Q: The target is the cyanobacterial photosystem II reaction center protein Psb28: MSEIKPKIEFLNGVEEQLSNVKLRQGKESGLRNIVLVFDHLNAINLMNSFTKGTKGTLQLTDSEGKIAVTPSSIKVRFGGDDGDDLEGVTCQIDIDQEEQWERMMRFLHRYADANGMAYQEK

The starting nanobody, numbered sequentially along its chain, is: EVQLVESGGGTVQPGGSLRLSCEVSGTTSRIKSLGWDRQAPGKQRELVATISSGGITNYADSVKGRFAISRDKDKNTVYLEMNNLKPEDTAVYYCDVLRGYGSYNIFLESWGQGTQVTVSS

Folding the sequences together gives this model.
């Protein structure tokens, strides 16, 4: 029995590797957002479209199906000899529905399990 | 779920001192850092100070040398000693907890209701 491996794509067919995740919440305000960090982006030629437009859509796919989200904030980090090389991307996704939060949580746990993001004890 | 209770805010004159407290309870395993952020009206929220589970402290440049963060290891209580307060320190101060959540690179950051600090003559 094959199982659908969780994946994250900015561009169909180009899987990205999530480097870390911050789940953020205000306990009184109920504010919730998720910050996805990619230390390297495989779809690098399309990042100019992200930085110049608002049309970046993230596709998250697992055994429950596909989640399509447009980040509320995309921050890019540049480097290289002349500072023009895209080195990483941080995406913020605002969550205003409990079921969206829970669905994202299920996706992220499945992704982490499938991609070897095991907890490191110190 | 974590619960966060901030206290110790108030109104002081420039040059004055305050001590903020934050009691963290509930799911407190794997705390990576505790700290304080602040937000002044009309401004973006900014980091003030953090203390790691190993005791390493970090401060914003604007408060370095004036503020001191500490933690009670037996209780998940974090303190911010604020000295030589200035009008630009006026803000709501939020206790901020970062903990591991499930997998290696997934973290949960939570903050409380905040406590008001007002520095005015």
């Amino acid at each position: 029995m094959s199982e659908i491996k969780p994946k994250i794509e900015f561009l169909n067919g180009v899987e990205e590797q999530l480097s870390n995740v911050k789940l953020r919440q205000g306990k009184e305000s109920g504010l919730r957002n998720i910050v996805l960090v990619f230390d390297h982006l495989n779809a690098i030629n399309l990042m100019n479209s992200f930085t110049k437009g608002t049309k970046g859509t993230l596709q998250l796919t697992d055994s429950e199906g596909k989640i399509a989200v447009t980040p509320s904030s995309i921050k890019v980090r540049f480097g290289g000899d002349d500072g023009d090389d895209l080195e990483g991307v941080t995406c913020q996704i605002d969550i205003d529905q409990e079921e969206q939060w829970e669905r994202m949580m299920r996706f992220l746990h499945r992704y982490a399990d499938a991609n070897g993001m095991a907890y490191q004890e110190k | 779920e974590v619960q966060l209770v901030e206290s110790g805010g108030g109104t002081v004159q420039p040059g004055g001192s305050l001590r903020l407290s934050c009691e963290v309870s509930g799911t407190t395993s794997r705390i990576k850092s505790l700290g304080w952020d602040r937000q002044a009206p009309g401004k973006q929220r900014e980091l003030v100070a953090t203390i790691s589970s190993g005791g390493i402290t970090n401060y914003a440049d604007s408060v370095k040398g004036r503020f001191a963060i500490s933690r009670d290891k037996d209780k998940n209580t974090v303190y911010l000693e604020m000295n030589n307060l200035k009008p630009e320190d006026t803000a709501v101060y939020y206790c901020d907890v970062l903990r591991g959540y499930g997998s290696y690179n997934i973290f949960l950051e939570s903050w409380g209701q905040g406590t008001q600090v007002t520095v005015s003559s």

A: Structures and binding changes here are computed, not measured, and reflect how a prediction rates each variant's interface.

Q: In the first round, is the binder worse after S103R than the starting design, our reference?

A: Yes, it is predicted to bind worse. Binder S103, in CDR3, only grazes target A112, D113, M117 and Y119. With arginine there is no reliable pose, so the cause is unclear.

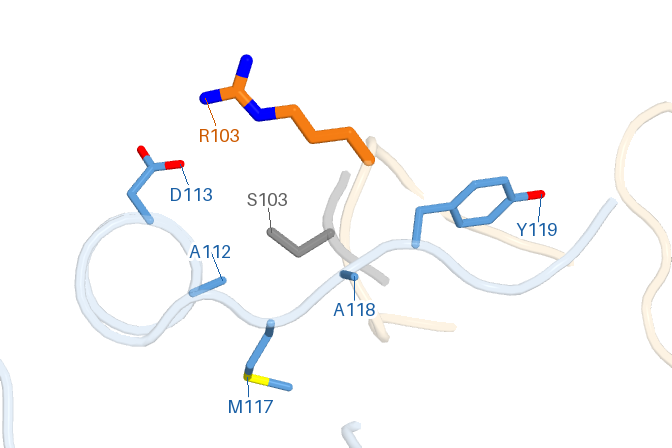
S103R near target A112, D113, M117 and Y119, with the old side chain gray, the new one orange and target residues blue. Only one of the repeated predictions is pictured each time, with dashes for its possible hydrogen bonds; the text follows the consensus of the predictions, so the two can differ.

Q: Is it improved by S103A with S110G?

A: It appears not; predicted binding worsens. The swaps remove a hydroxyl at binder 103 and the CDR3 side chain resting against target K27. No dependable pose emerges, and neither swap can be blamed alone.

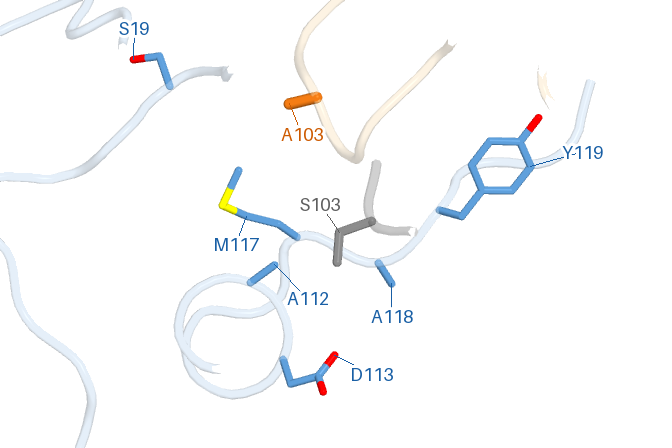
S103A near target A112, D113, M117 and Y119.

Q: Does L108W with S110Y raise, lower or preserve binding?

A: It raises predicted binding greatly, and this becomes the reference. Binder L108 lay against target L23 and Q25; tryptophan keeps L23 and reaches target W101 and K122. Binder Y110 covers target Q25 as well as K27. The larger rings plausibly bury more surface, though the swaps share the credit. The pose also shifts, giving binder framework D37 a salt bridge to target R24.

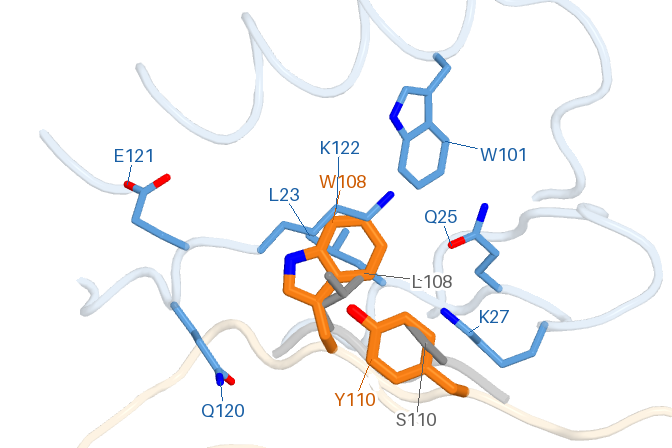
L108W and S110Y among target L23, Q25, K27, W101 and K122.

Q: Would F107P with E109Y disrupt binding?

A: Yes, severely in the prediction, with no trustworthy pose. Binder F107 and E109 pair backbone to backbone with the target strand at V21, L23 and Q25. Proline lacks the amide hydrogen for such pairing, and tyrosine cannot keep the salt bridge to target R24. Either could matter.

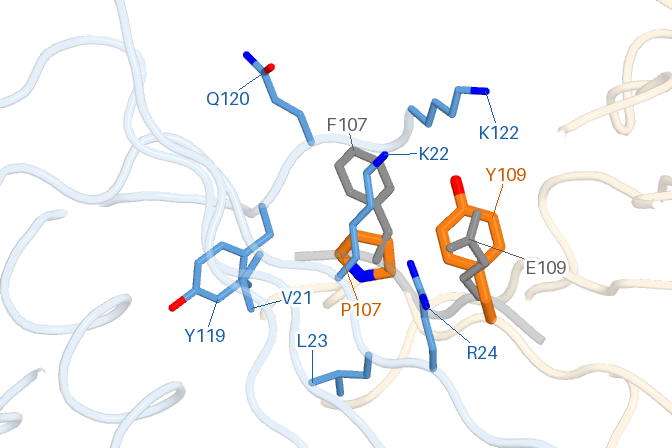
F107P and E109Y beside target V21, K22, L23 and R24.

Q: How's binding affected by F107L alone?

A: Positively, in the prediction, making this the reference. Leucine keeps the backbone bonds to target V21 and L23, and binder E109 gains a salt bridge to target K22. The contacts at 107 itself don't explain the gain.

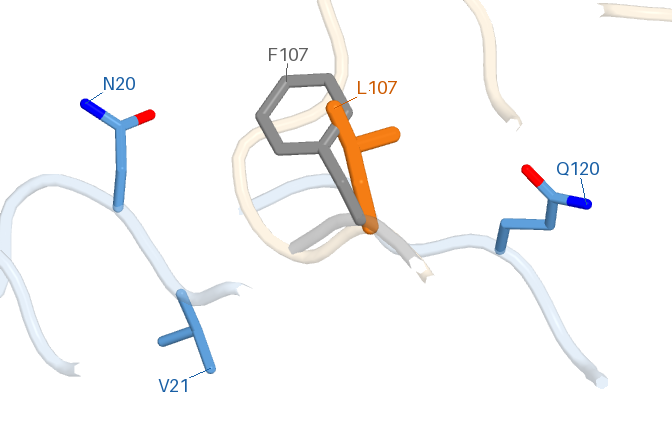
F107L near target N20, V21 and Q120.

Q: Is the binder worse after N105G with L107F?

A: No, it is predicted to bind better, and both swaps carry forward. Binder N105 touched target S19, V21, M117 and A118; glycine keeps only the backbone bond to V21. The restored F107 now lies against target N20 and Q120, while binder R99 bonds to the backbone of target E121 and K122. Only N105G separates this from the round three design, so glycine seems to help, perhaps by letting the loop settle differently.

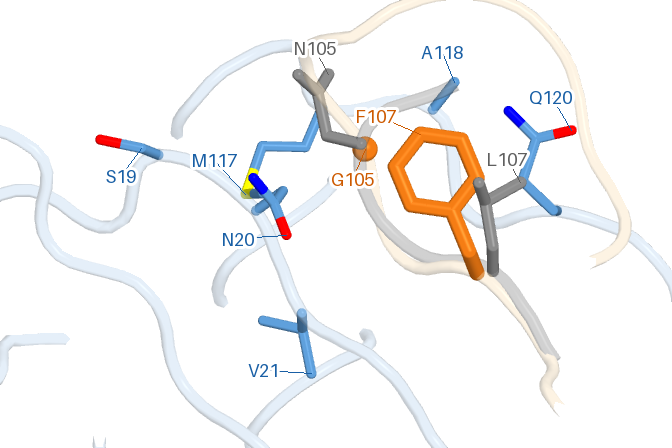
N105G and L107F near target S19, N20, V21, A118 and Q120.

Q: Is this reference improved by I106M?

A: It appears not; predicted binding falls sharply. Binder I106 nestles among target V21, L23, L108 and Y119, with backbone bonds to target A118 and Q120. Methionine retains only V21, suggesting that this hydrophobic pocket needs a particular shape.

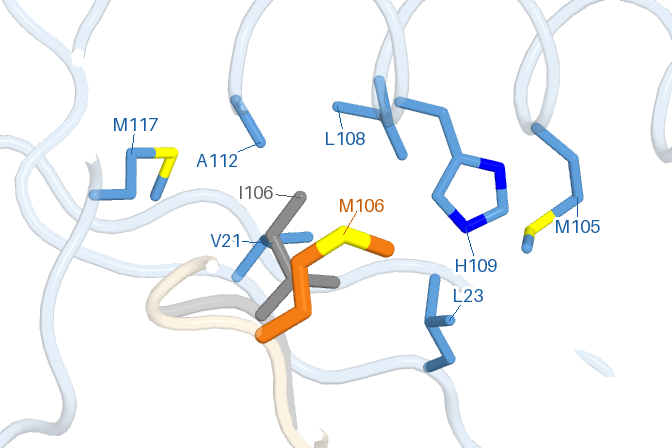
I106M among target V21, L23, L108 and A112.

Q: Does D96E raise, lower or preserve binding?

A: It preserves predicted binding, and the reference stays. Either acid at this CDR3 position forms a salt bridge with target R24, so the extra length seems tolerated.

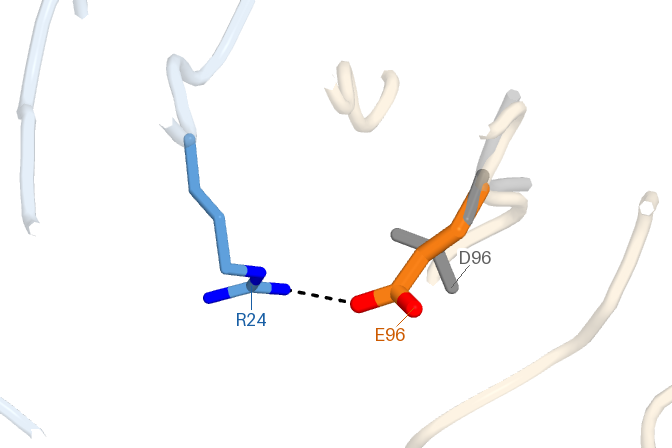
D96E beside target R24.

Q: Would G100Q with E109T disrupt binding?

A: Yes, the model predicts a large loss and finds no convincing pose. Binder G100 only brushes target Q120, while threonine removes the charge that binder E109 offers target R24. That lost bridge is a plausible cause, but it isn't isolated.

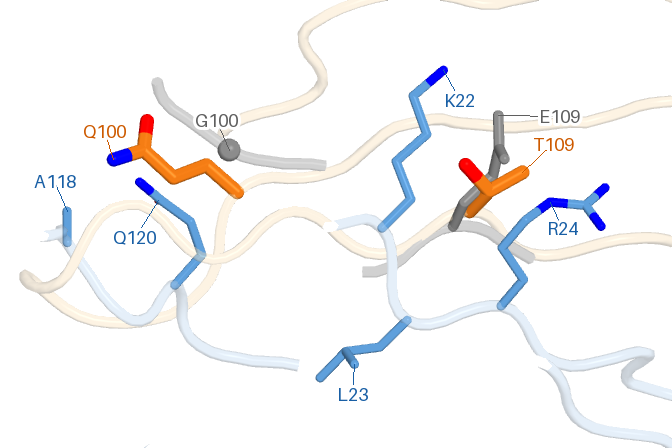
G100Q and E109T near target K22, R24 and Q120.

Q: How's binding affected by I106W?

A: Very negatively, as modelled. Tryptophan keeps isoleucine's hydrophobic partners and reaches further, to target H109, A112 and M117, but the backbone bonds to target A118 and Q120 disappear. As with methionine, a longer side chain may push the backbone out of place.

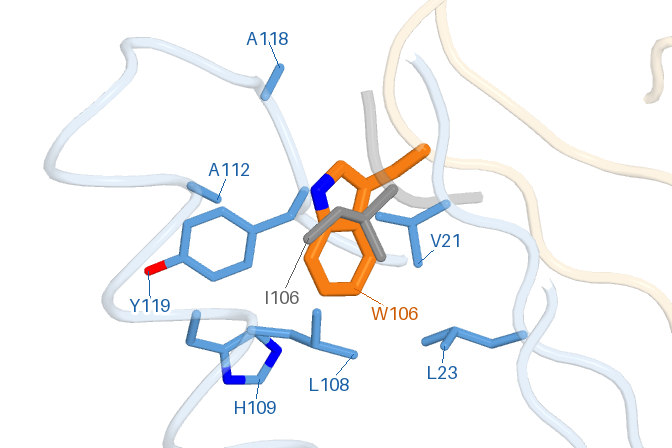
I106W among target V21, L23, L108, H109, A112 and Y119.

Q: Is the binder worse after L98E with G105M?

A: Yes, it is predicted to be far worse. Binder L98 leaned on target K22, and glutamate finds no lasting partner despite the complementary charge. Binder M105 adds contact with target M117 and A118, but binder R99 loses its bonds to the target's tail. Responsibility can't be divided.

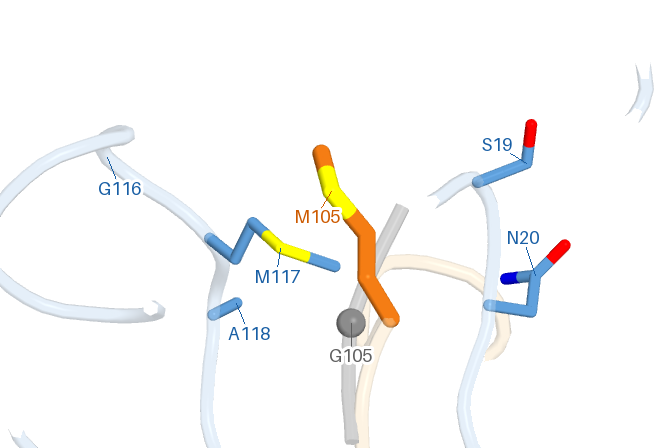
G105M near target S19, N20, M117 and A118.

Q: Is it improved by Y104V with G105A?

A: It appears not; computed binding worsens greatly. Binder Y104 hydrogen-bonds to target Q17 and the N115 backbone, and lies across target S19, G116 and M117. Valine, short and without a hydroxyl, sits against target Y119 and Q120 instead. Binder A105 picks up target M117 and A118, as asparagine and methionine did. Either swap may rearrange the loop.

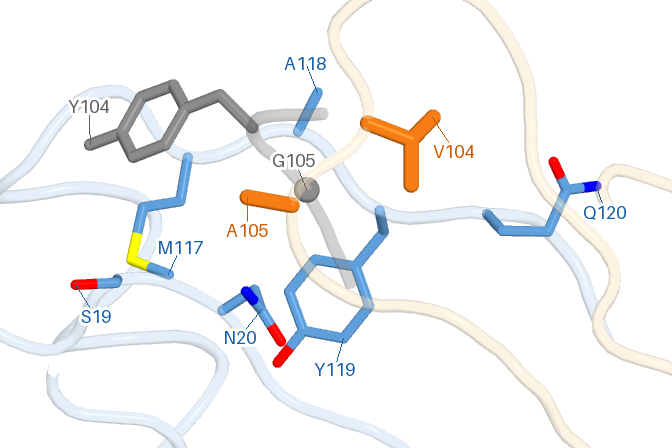
Y104V and G105A near target S19, M117, A118, Y119 and Q120.

Q: Does R99P with I106V raise, lower or preserve binding?

A: It lowers predicted binding steeply, and the pose moves. Proline cannot replace binder R99's hydrogen bonds to target E121 and K122. Valine keeps the backbone bonds at 106 but no longer reaches target L108 in the helix. Both losses could contribute.

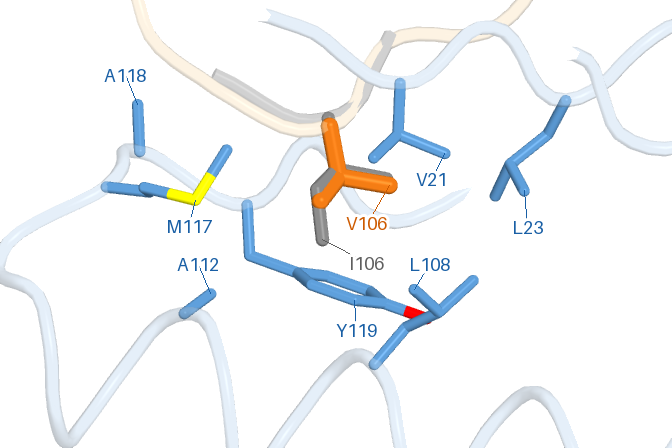
I106V among target V21, L23, L108 and Y119.

Q: Would W108Y with Y110S disrupt binding?

A: Yes, modelled binding suffers badly. Tyrosine at binder 108 gains a hydrogen bond to target H109 but gives up target W101 and K122. Serine at 110 keeps target K27 and loses Q25. This echoes round three in favoring the larger pair, again without separating them.

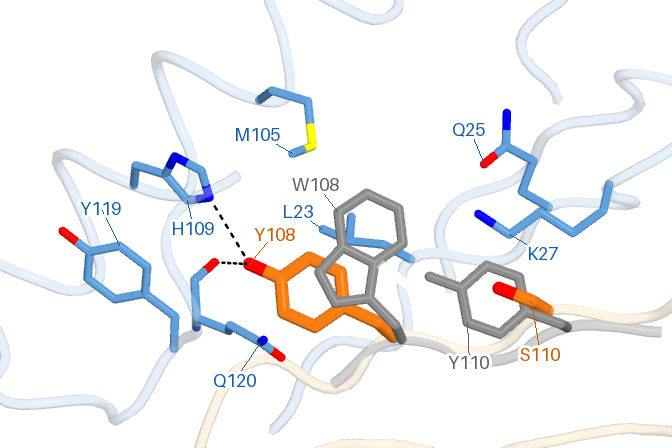
W108Y and Y110S near target L23, Q25, K27 and H109.

Q: How's binding affected by Y101R?

A: It isn't, really, in the prediction, so tyrosine stays. Binder 101 bonds to target Q120 through its own backbone, which arginine does equally well.

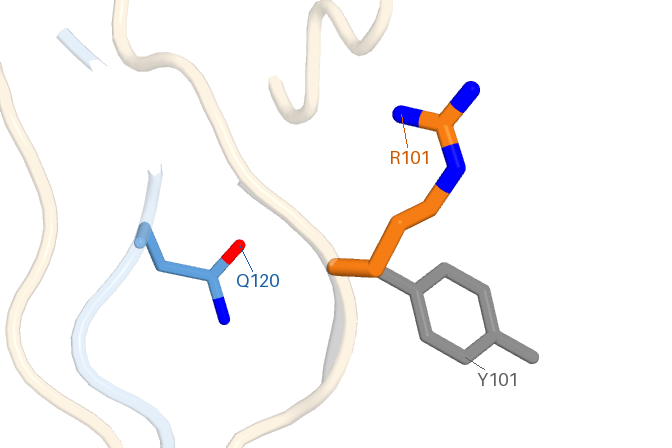
Y101R beside target Q120.

Q: Is the binder worse after S103M with E109W?

A: Yes, much worse by prediction, with no credible pose. Binder S103 now just skims target S19 and N20, and tryptophan removes binder E109's salt bridge to target R24. Every replacement of that glutamate fares badly, though always alongside another swap.

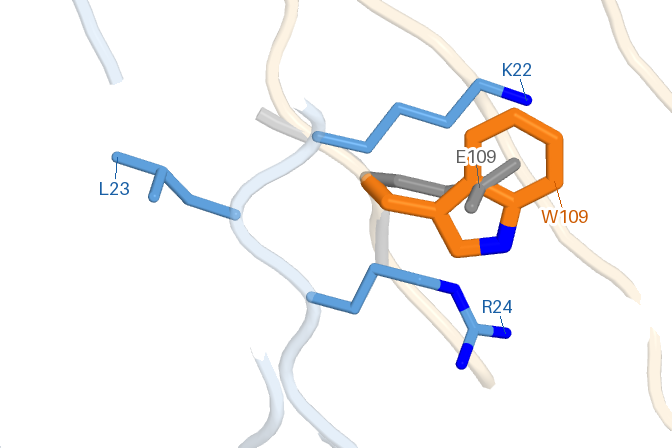
E109W beside target K22, L23 and R24.

Q: Is it improved by Y101N?

A: It appears not; predicted binding drops heavily. Asparagine loses the backbone bond to target Q120 and scarcely meets target L23, while binder R99 and Y104 also lose hydrogen bonds. Since arginine is tolerated, a long side chain may support the loop, but the contacts don't establish that.

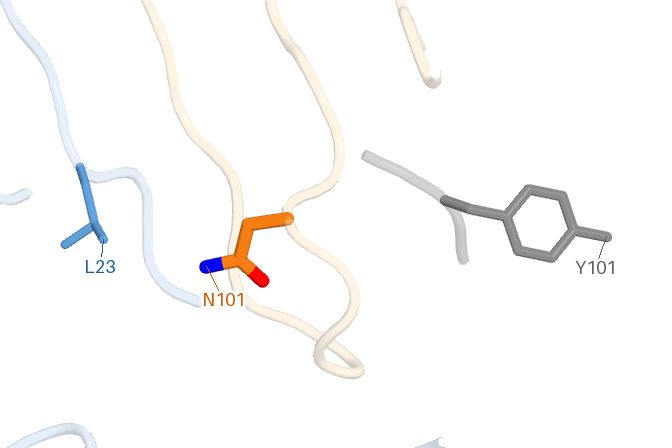
Y101N near target L23.

Q: Does F107I with Y110I raise, lower or preserve binding?

A: It lowers computed binding greatly, leaving no reliable pose. The swaps remove the binder rings that lay against target N20 and Q120, and against Q25 and K27. Leucine worked at 107 earlier, so lost aromaticity there is unlikely to be the whole explanation.

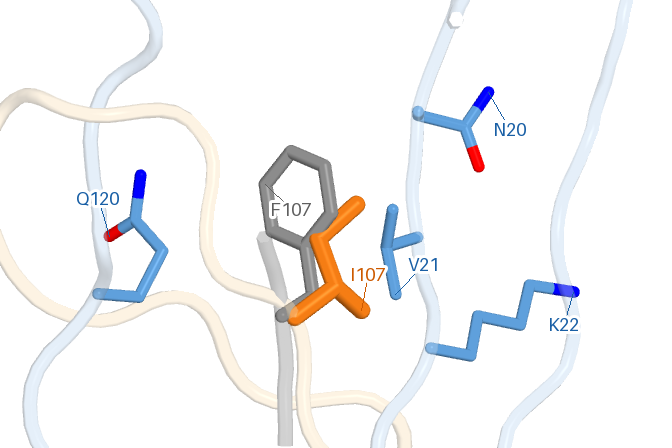
F107I near target N20, V21, K22 and Q120.

Q: Which design is best overall, and what does this target want?

A: The round six design, carrying N105G, L108W and S110Y, has a confidently modelled interface and is predicted to bind far better than the start: EVQLVESGGGTVQPGGSLRLSCEVSGTTSRIKSLGWDRQAPGKQRELVATISSGGITNYADSVKGRFAISRDKDKNTVYLEMNNLKPEDTAVYYCDVLRGYGSYGIFWEYWGQGTQVTVSS

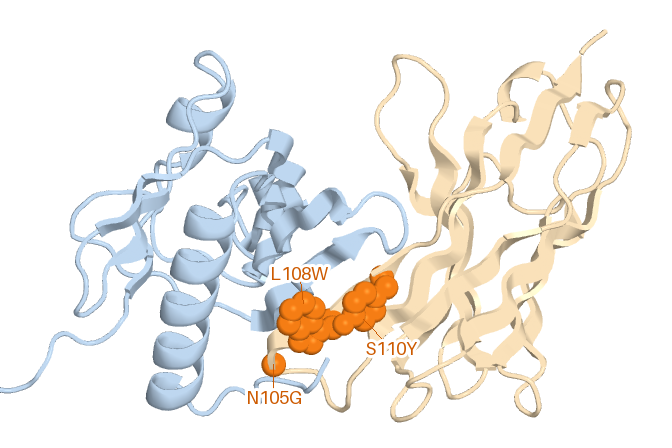
The final complex, with the target pale blue, the binder pale orange and side chains that differ from the start as orange spheres.

The predictions favor a binder whose CDR3 and adjoining framework W111 pair along the target strand from V21 to Q25. On that backbone, they favor isoleucine at binder 106 for the pocket of target V21, L23, L108 and Y119, and tryptophan at 108 together with tyrosine at 110. Target R24 draws acidic partners: binder D37, E109 and either acid at 96.

Elsewhere in the binder, they favor glycine at 105, phenylalanine or leucine at 107, and tyrosine or arginine at 101. L98, R99, S103 and Y104 look worth keeping, though that evidence comes mostly from paired swaps. They disfavor methionine or tryptophan at 106, asparagine at 101, and combinations that put proline in the pairing strand or remove the charge at 109. Extra contacts do not reliably help when backbone hydrogen bonds are lost.